Fitting a nanobody loop to PqqD

The surface covered here is a beta strand, the short loops at either end of it, and nearby helices. It offers backbone groups for hydrogen bonding, aromatic and aliphatic side chains for burial, and several charges. It belongs to coenzyme PQQ synthesis protein D (PqqD) from Amycolatopsis cihanbeyliensis.

Target sequence: MTFHEHVTMTETDYGVVLLDLRSGQYFQLNPTAATVVRILRDGGDVAGAVDAVVGAFDVDRQRAEQDVTALLSDLRDSGVLAP

Starting nanobody: QVQLQESGGGLVQAGGSLRLSCAASGSDFIVLENGWYRQAPGKQRELLASIDSDGSINYADSVKDRFTISRDNAKNTVYLQINSLKPEDTAVYYCNSEGESYFYVGVVYWGQGTQVTVSS

A model of the two together, with the target as the first chain:
């Protein structure tokens, strides 16, 4: 799972920003989304992202799985993730 | 995704009043602030009034005593009562909504605008 070639990720003081260099669209991520995206940037998979969310936010695993799955679907629909 | 639709604009004589509405539809959005703006031809868009999630209200000095912002959370609608209208109030009036979605922060939605025309 990889970012589309025209999408960049920038760490900021308040979180993570994804910028689509072709369209100029940007997405300012909340802490949950930022955690998932960092794992994927570093070559992690969905299970690793779920583990990271569970560990960081003290949520049950079923909820984390739902959140991660929903985020990935949304990022793909937005053109952030490559098919 | 949220859509905002302004209504209530139109033609009115000087001294008259209008009530503008901004109806929000959509889901997965927590509103932190709503604002009303206007833009007259050849001018920059200006903030007129805002109301935050705690109910705190701010007005631009130019409209402070004539305009009133309010919100009906049950209807997901924000209002701007505009009284004692003058020809210089002629503009397109826009609402916006700033807040957070499930994964994103700092999200801003704008309406398409409603024309207000004040005749002398």
């Amino acid at each position: 799972m990889t970012f589309h070639e025209h999408v960049t990720m920038t760490e900021t003081d308040y979180g993570v920003v994804l910028l689509d260099l072709r369209s100029g669209q940007y997405f300012q991520l909340n802490p949950t989304a930022a955690t998932v995206v960092r794992i994927l940037r570093d070559g992690g998979d969905v299970a690793g992202a779920v583990d990271a969310v569970v560990g960081a936010f003290d949520v049950d695993r079923q909820r984390a799985e739902q959140d991660v799955t929903a985020l990935l679907s949304d990022l793909r629909d937005s053109g952030v993730l490559a098919p | 995704q949220v859509q905002l639709q302004e209504s209530g604009g139109g033609l009115v004589q000087a001294g008259g009043s209008l009530r503008l509405s901004c109806a929000a539809s959509g889901s997965d959005f927590i509103v932190l602030e709503n604002g009303w703006y206007r833009q007259a031809p050849g001018k920059q868009r200006e903030l007129l009034a805002s109301i935050d999630s705690d109910g705190s209200i701010n007005y631009a000095d130019s409209v402070k005593d004539r305009f009133t912002i309010s919100r009906d959370n049950a209807k997901n609608t924000v209002y701007l009562q505009i009284n004692s209208l003058k020809p210089e109030d002629t503009a397109v009036y826009y609402c916006n909504s700033e807040g957070e979605s499930y994964f994103y922060v700092g999200v801003v939605y704008w309406g398409q605008g409603t024309q207000v025309t004040v005749s002398s």

Residues are numbered sequentially along each chain, not by an antibody scheme. The nanobody begins by contacting the target through Tyr102, Phe103, Tyr104 and Val105 of its CDR3 loop. Each variant makes one substitution in the best design so far, called the parent. All structures here are predicted, and every verdict on binding is computed from their interfaces rather than measured.

Q: What happens when the binder's phenylalanine 103 goes to isoleucine?

A: Computed binding goes down sharply. Phe103 makes a backbone hydrogen bond with target Asn30 and rests against Ala33, Asp67, Ala70 and Leu71. The variant cannot be placed reliably, so its contacts are unknown. Isoleucine is also hydrophobic, which suggests that the ring's size or shape matters.

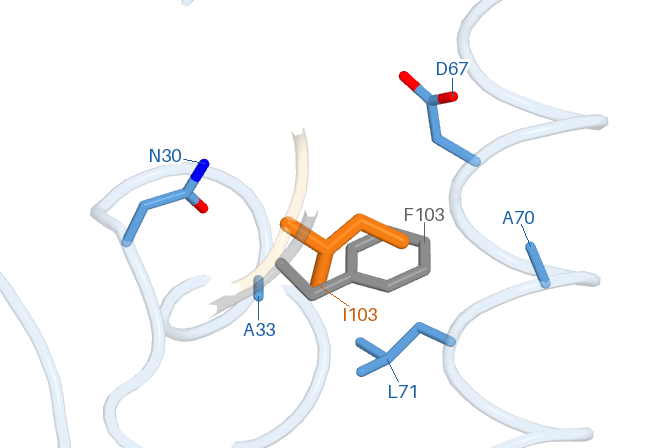
Phenylalanine 103 to isoleucine, with the old side chain in gray, the new in orange, and target Asn30, Ala33, Asp67, Ala70 and Leu71 in blue. The close-ups each come from a single predicted structure, whose polar contacts are dashed; the text counts only contacts that most of the models share.

Q: How about tyrosine 102 to arginine?

A: Predicted affinity is much higher. Tyr102 hydrogen bonds to target Arg63 and Asp67. Arginine keeps the backbone bond to Asn30 and forms a salt bridge with Asp67, which apparently outweighs sitting near the positive Arg63. Elsewhere, binder Gln1 and Tyr104 reach target Asp74 and Gly106 gains a backbone bond with target Gln28, while Phe103 loses touch with Ala33 and Asp67. This variant becomes the parent.

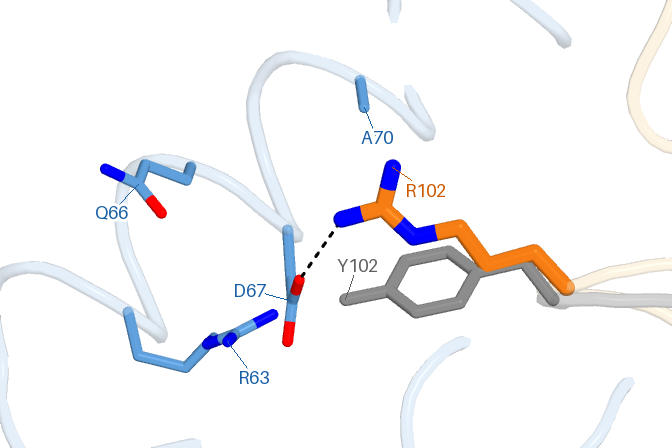
Tyrosine 102 to arginine, beside target Arg63, Gln66, Asp67 and Ala70.

Q: What does arginine 102 to lysine do?

A: It underperforms in silico. Lysine retains the Asp67 salt bridge and Asn30 bond, and avoids the close approach to Arg63. However, binder Gln1 loses its bond to target Asp74, and binder Trp110 leaves target Gly24. Charge alone seems insufficient, and arginine's longer reach may seat the loop better.

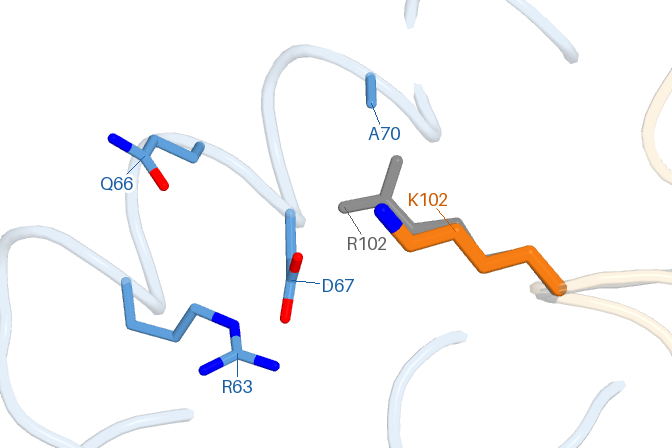
Arginine 102 to lysine, with target Arg63, Gln66, Asp67 and Ala70.

Q: Further along CDR3, what comes of valine 108 to isoleucine?

A: The predicted effect is positive. Both residues share a backbone hydrogen bond with target Tyr26 and lie against it, so no new contact explains the gain. Isoleucine's extra carbon may fit the ring more snugly while keeping the branched shape that suits a strand. Ile108 joins Arg102 in the parent.

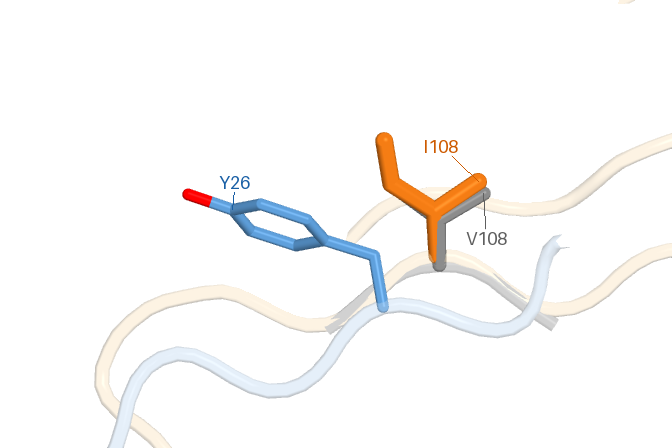
Valine 108 to isoleucine, next to target Tyr26.

Q: How does phenylalanine 103 to glutamine fare?

A: The variant is expected to be a far weaker binder. Phenylalanine's backbone bond with Asn30 and its contacts with Ala70 and Leu71 give way to a glancing touch on Asn30. The nanobody shifts, and its Tyr104 loses target Leu75. A polar amide is probably a poor match for this nonpolar patch.

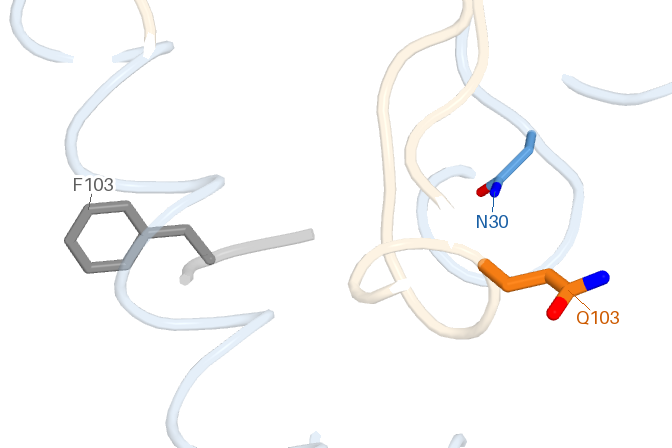
Phenylalanine 103 to glutamine near target Asn30, with the parent overlaid on the variant.

Q: And tyrosine 104 to arginine?

A: Predicted affinity is far lower. Tyr104 nestles among target Phe27, Leu29, Asp74 and Leu75 and hydrogen bonds to Asp74. With arginine, the model finds no convincing arrangement. Although arginine could in principle pair with the aspartate, the largely hydrophobic surroundings likely favor a ring with a polar tip.

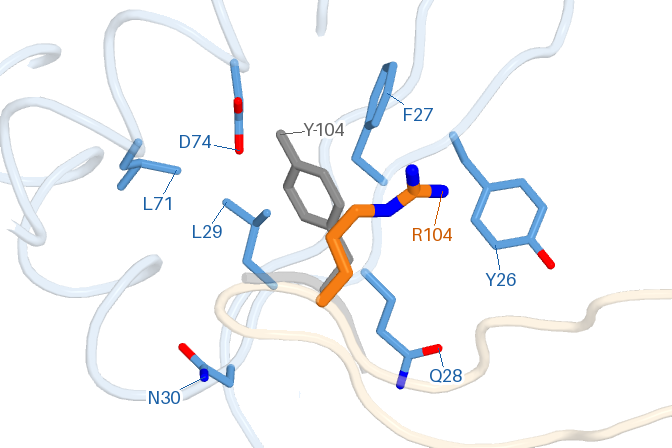
Tyrosine 104 to arginine, among target Tyr26 through Asn30, Leu71 and Asp74.

Q: What is the effect of phenylalanine 103 to arginine?

A: It is strongly negative in the prediction. The parent's hold on Asn30, Ala70 and Leu71 cannot be compared with the variant's, whose placement is uncertain. Aliphatic, polar and charged replacements all fall well short here, pointing to a need for the flat, nonpolar ring.

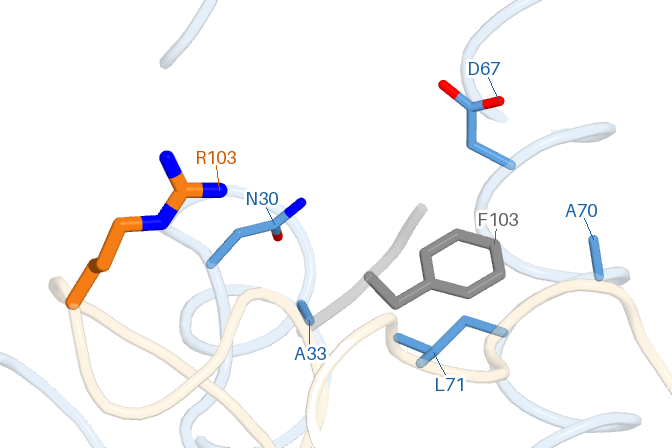
Phenylalanine 103 to arginine, overlaid on the parent's pose with target Asn30, Ala33, Asp67, Ala70 and Leu71.

Q: What about arginine 102 to isoleucine?

A: Computed binding drops steeply. The backbone bond to Asn30 survives, but isoleucine cannot form the Asp67 salt bridge, and the binder moves. Its Gln1 and Tyr104 lose their hydrogen bonds to Asp74, and Gln1 also leaves target Asp77. New bonds from binder Glu100 to target Tyr14 and Asn30 evidently do not compensate.

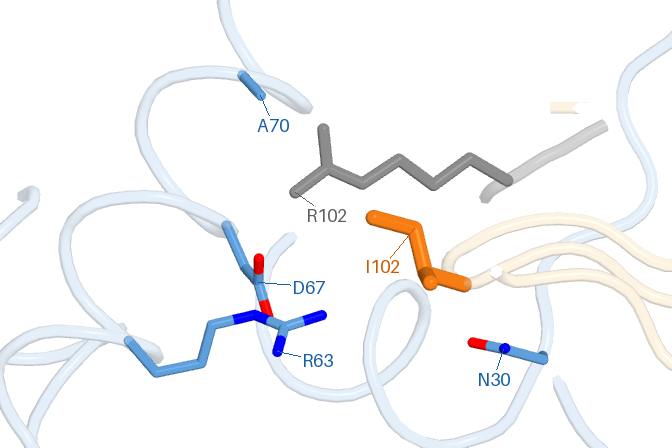
Arginine 102 to isoleucine, with target Asn30, Arg63, Asp67 and Ala70.

Q: Where does glycine 106 to histidine lead?

A: This variant outperforms the parent in silico. Glycine offers only its backbone bond with Gln28, and histidine keeps that while leaning on Tyr26 and Gln28. Binder Trp110 also gains a hydrogen bond to the backbone of target Gly24, and Arg102 is no longer close to Arg63. A side chain here may both cover more surface and steady the loop. His106 is carried forward.

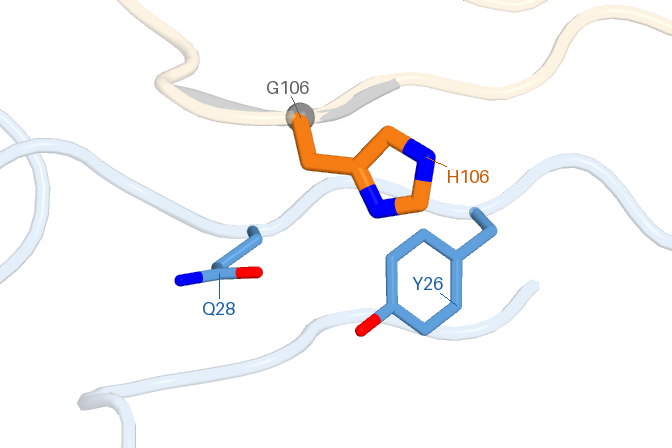
Glycine 106 to histidine, beside target Tyr26 and Gln28.

Q: Next door, what does valine 107 to isoleucine do?

A: Predicted affinity is lower. Either side chain touches target Phe27, but the variant loses the bond from Trp110 to Gly24. The extra bulk may nudge the end of the loop out of place.

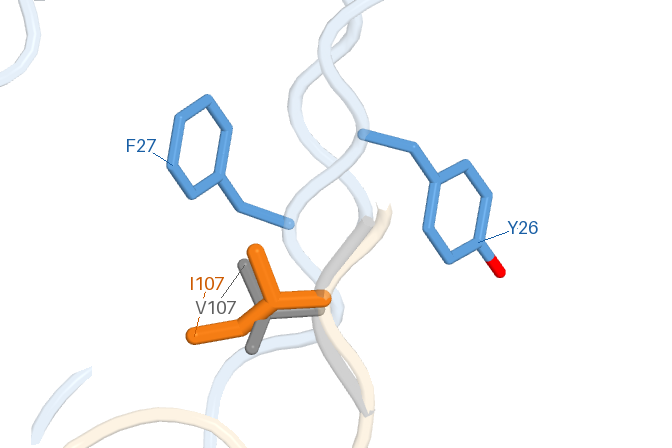
Valine 107 to isoleucine, with target Tyr26 and Phe27.

Q: How does tyrosine 109 to asparagine compare?

A: It underperforms by a wide margin in silico. Tyr109 only grazes target Gln25 and Phe27, and asparagine grazes just Gln25. Such light contacts do not account for so large a loss. The tyrosine may help support the nanobody's own loop.

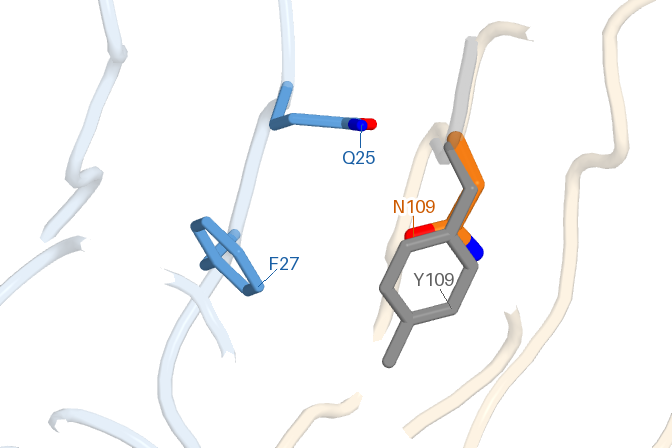
Tyrosine 109 to asparagine, near target Gln25 and Phe27.

Q: What happens with isoleucine 108 to phenylalanine?

A: Computed binding goes down a long way. The backbone bond and side-chain contact with Tyr26 both persist, so the contacts leave the result unexplained. Since isoleucine does better than both valine and phenylalanine, the site may prefer a branched side chain of intermediate size.

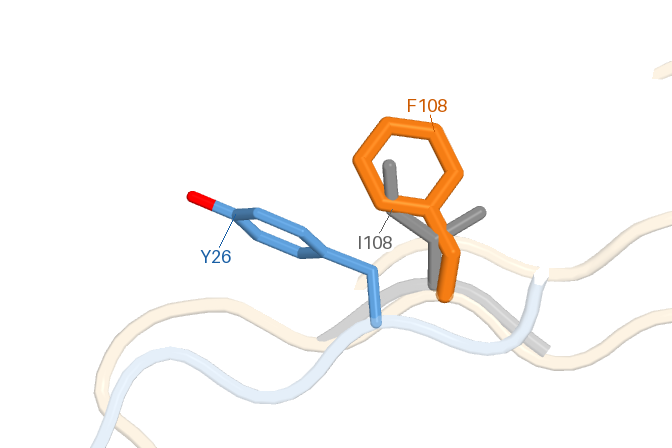
Isoleucine 108 to phenylalanine, next to target Tyr26.

Q: And tyrosine 109 to histidine?

A: The variant is expected to be a weaker binder. In place of tyrosine's faint contacts, histidine hydrogen bonds to Gln25 and sits against Phe27, so closer contact does not guarantee a gain. The loss is smaller than with asparagine, perhaps because a ring preserves part of tyrosine's role.

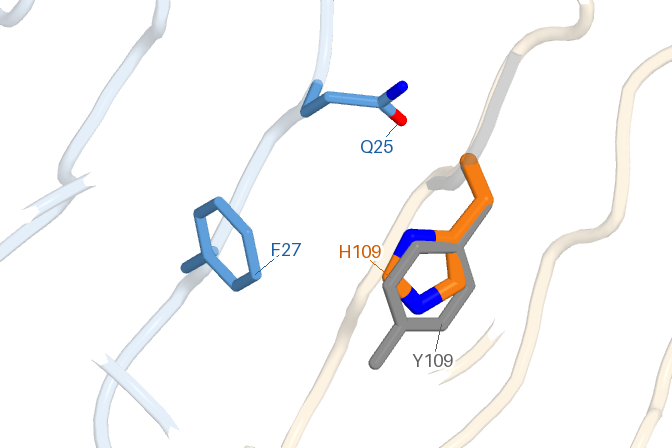
Tyrosine 109 to histidine, with target Gln25 and Phe27.

Q: What comes of histidine 106 to methionine?

A: Predicted affinity is about the same. Methionine keeps the backbone bond and side-chain contact with Gln28 but gives up Tyr26, suggesting that touching Tyr26 from here is optional. The parent keeps histidine.

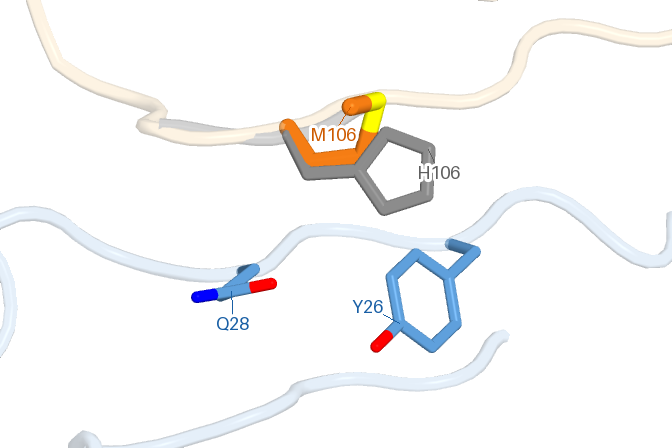
Histidine 106 to methionine, beside target Tyr26 and Gln28.

Q: How about histidine 106 to asparagine?

A: Computed binding holds roughly level, and the parent stands. Asparagine reproduces histidine's contacts with Tyr26 and Gln28, backbone bond included. Having a side chain against Gln28 appears to matter more than its chemistry.

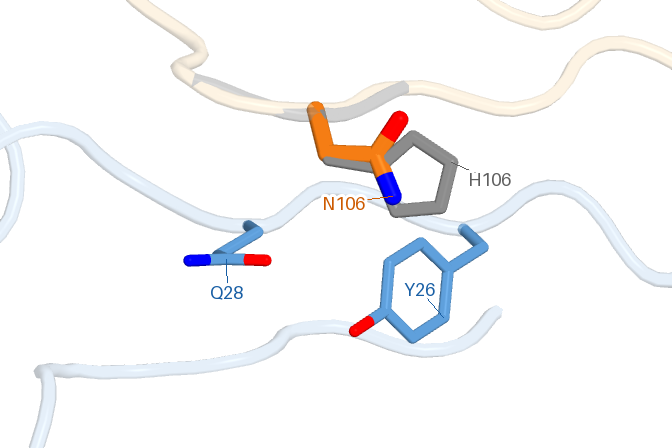
Histidine 106 to asparagine, with target Tyr26 and Gln28.

Q: What does valine 105 to threonine do?

A: The predicted effect is essentially neutral. Both make a backbone bond with Gln28 and touch Asn30, but threonine trades valine's packing against Gln28 for hydrogen bonds to it. Those bonds may merely repay the cost of taking a hydroxyl out of water. Valine stays.

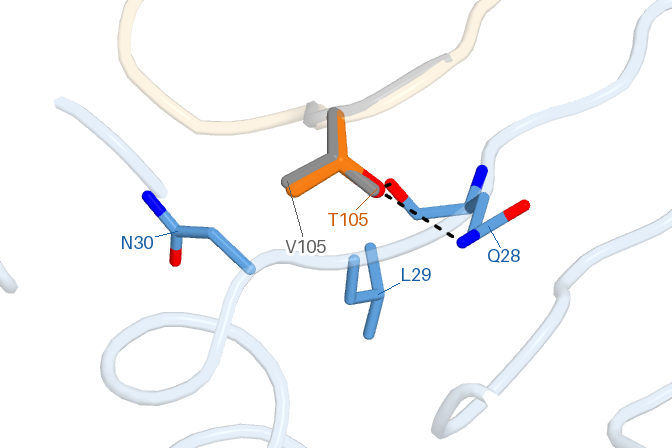
Valine 105 to threonine, near target Gln28, Leu29 and Asn30.

The best design overall combines tyrosine 102 to arginine, valine 108 to isoleucine and glycine 106 to histidine. Its interface is modelled with confidence, and its predicted affinity is far higher than that of the starting nanobody.

Final sequence: QVQLQESGGGLVQAGGSLRLSCAASGSDFIVLENGWYRQAPGKQRELLASIDSDGSINYADSVKDRFTISRDNAKNTVYLQINSLKPEDTAVYYCNSEGESRFYVHVIYWGQGTQVTVSS

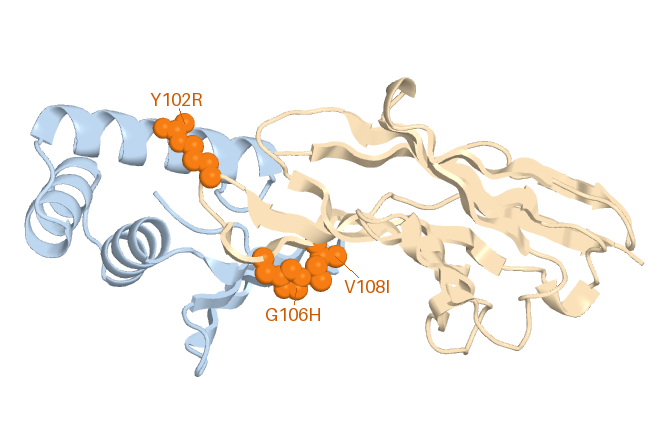
The final complex, with the target in pale blue, the binder in pale orange and the substituted side chains as orange spheres.

On this target, the predictions favor a CDR3 that runs along the strand, with binder positions 102, 103, 105, 106 and 108 making backbone hydrogen bonds to target Asn30, Gln28 and Tyr26. Binder Gln1 and Trp110 add contacts at Asp74 and Gly24. On the helical side, the preference is for arginine at 102 to pair with Asp67, phenylalanine at 103 against Ala70 and Leu71, and tyrosine at 104 to meet Phe27, Leu29 and Leu75 while bonding to Asp74.

Along the strand, the models prefer valine at 107, isoleucine at 108 and tyrosine at 109. They leave more freedom at 105, where valine and threonine both serve, and at 106, where histidine, methionine and asparagine are comparable. They argue against replacing the rings at 103, 104 or 109, losing the arginine at 102, leaving glycine at 106, enlarging 107, or putting an aromatic ring at 108.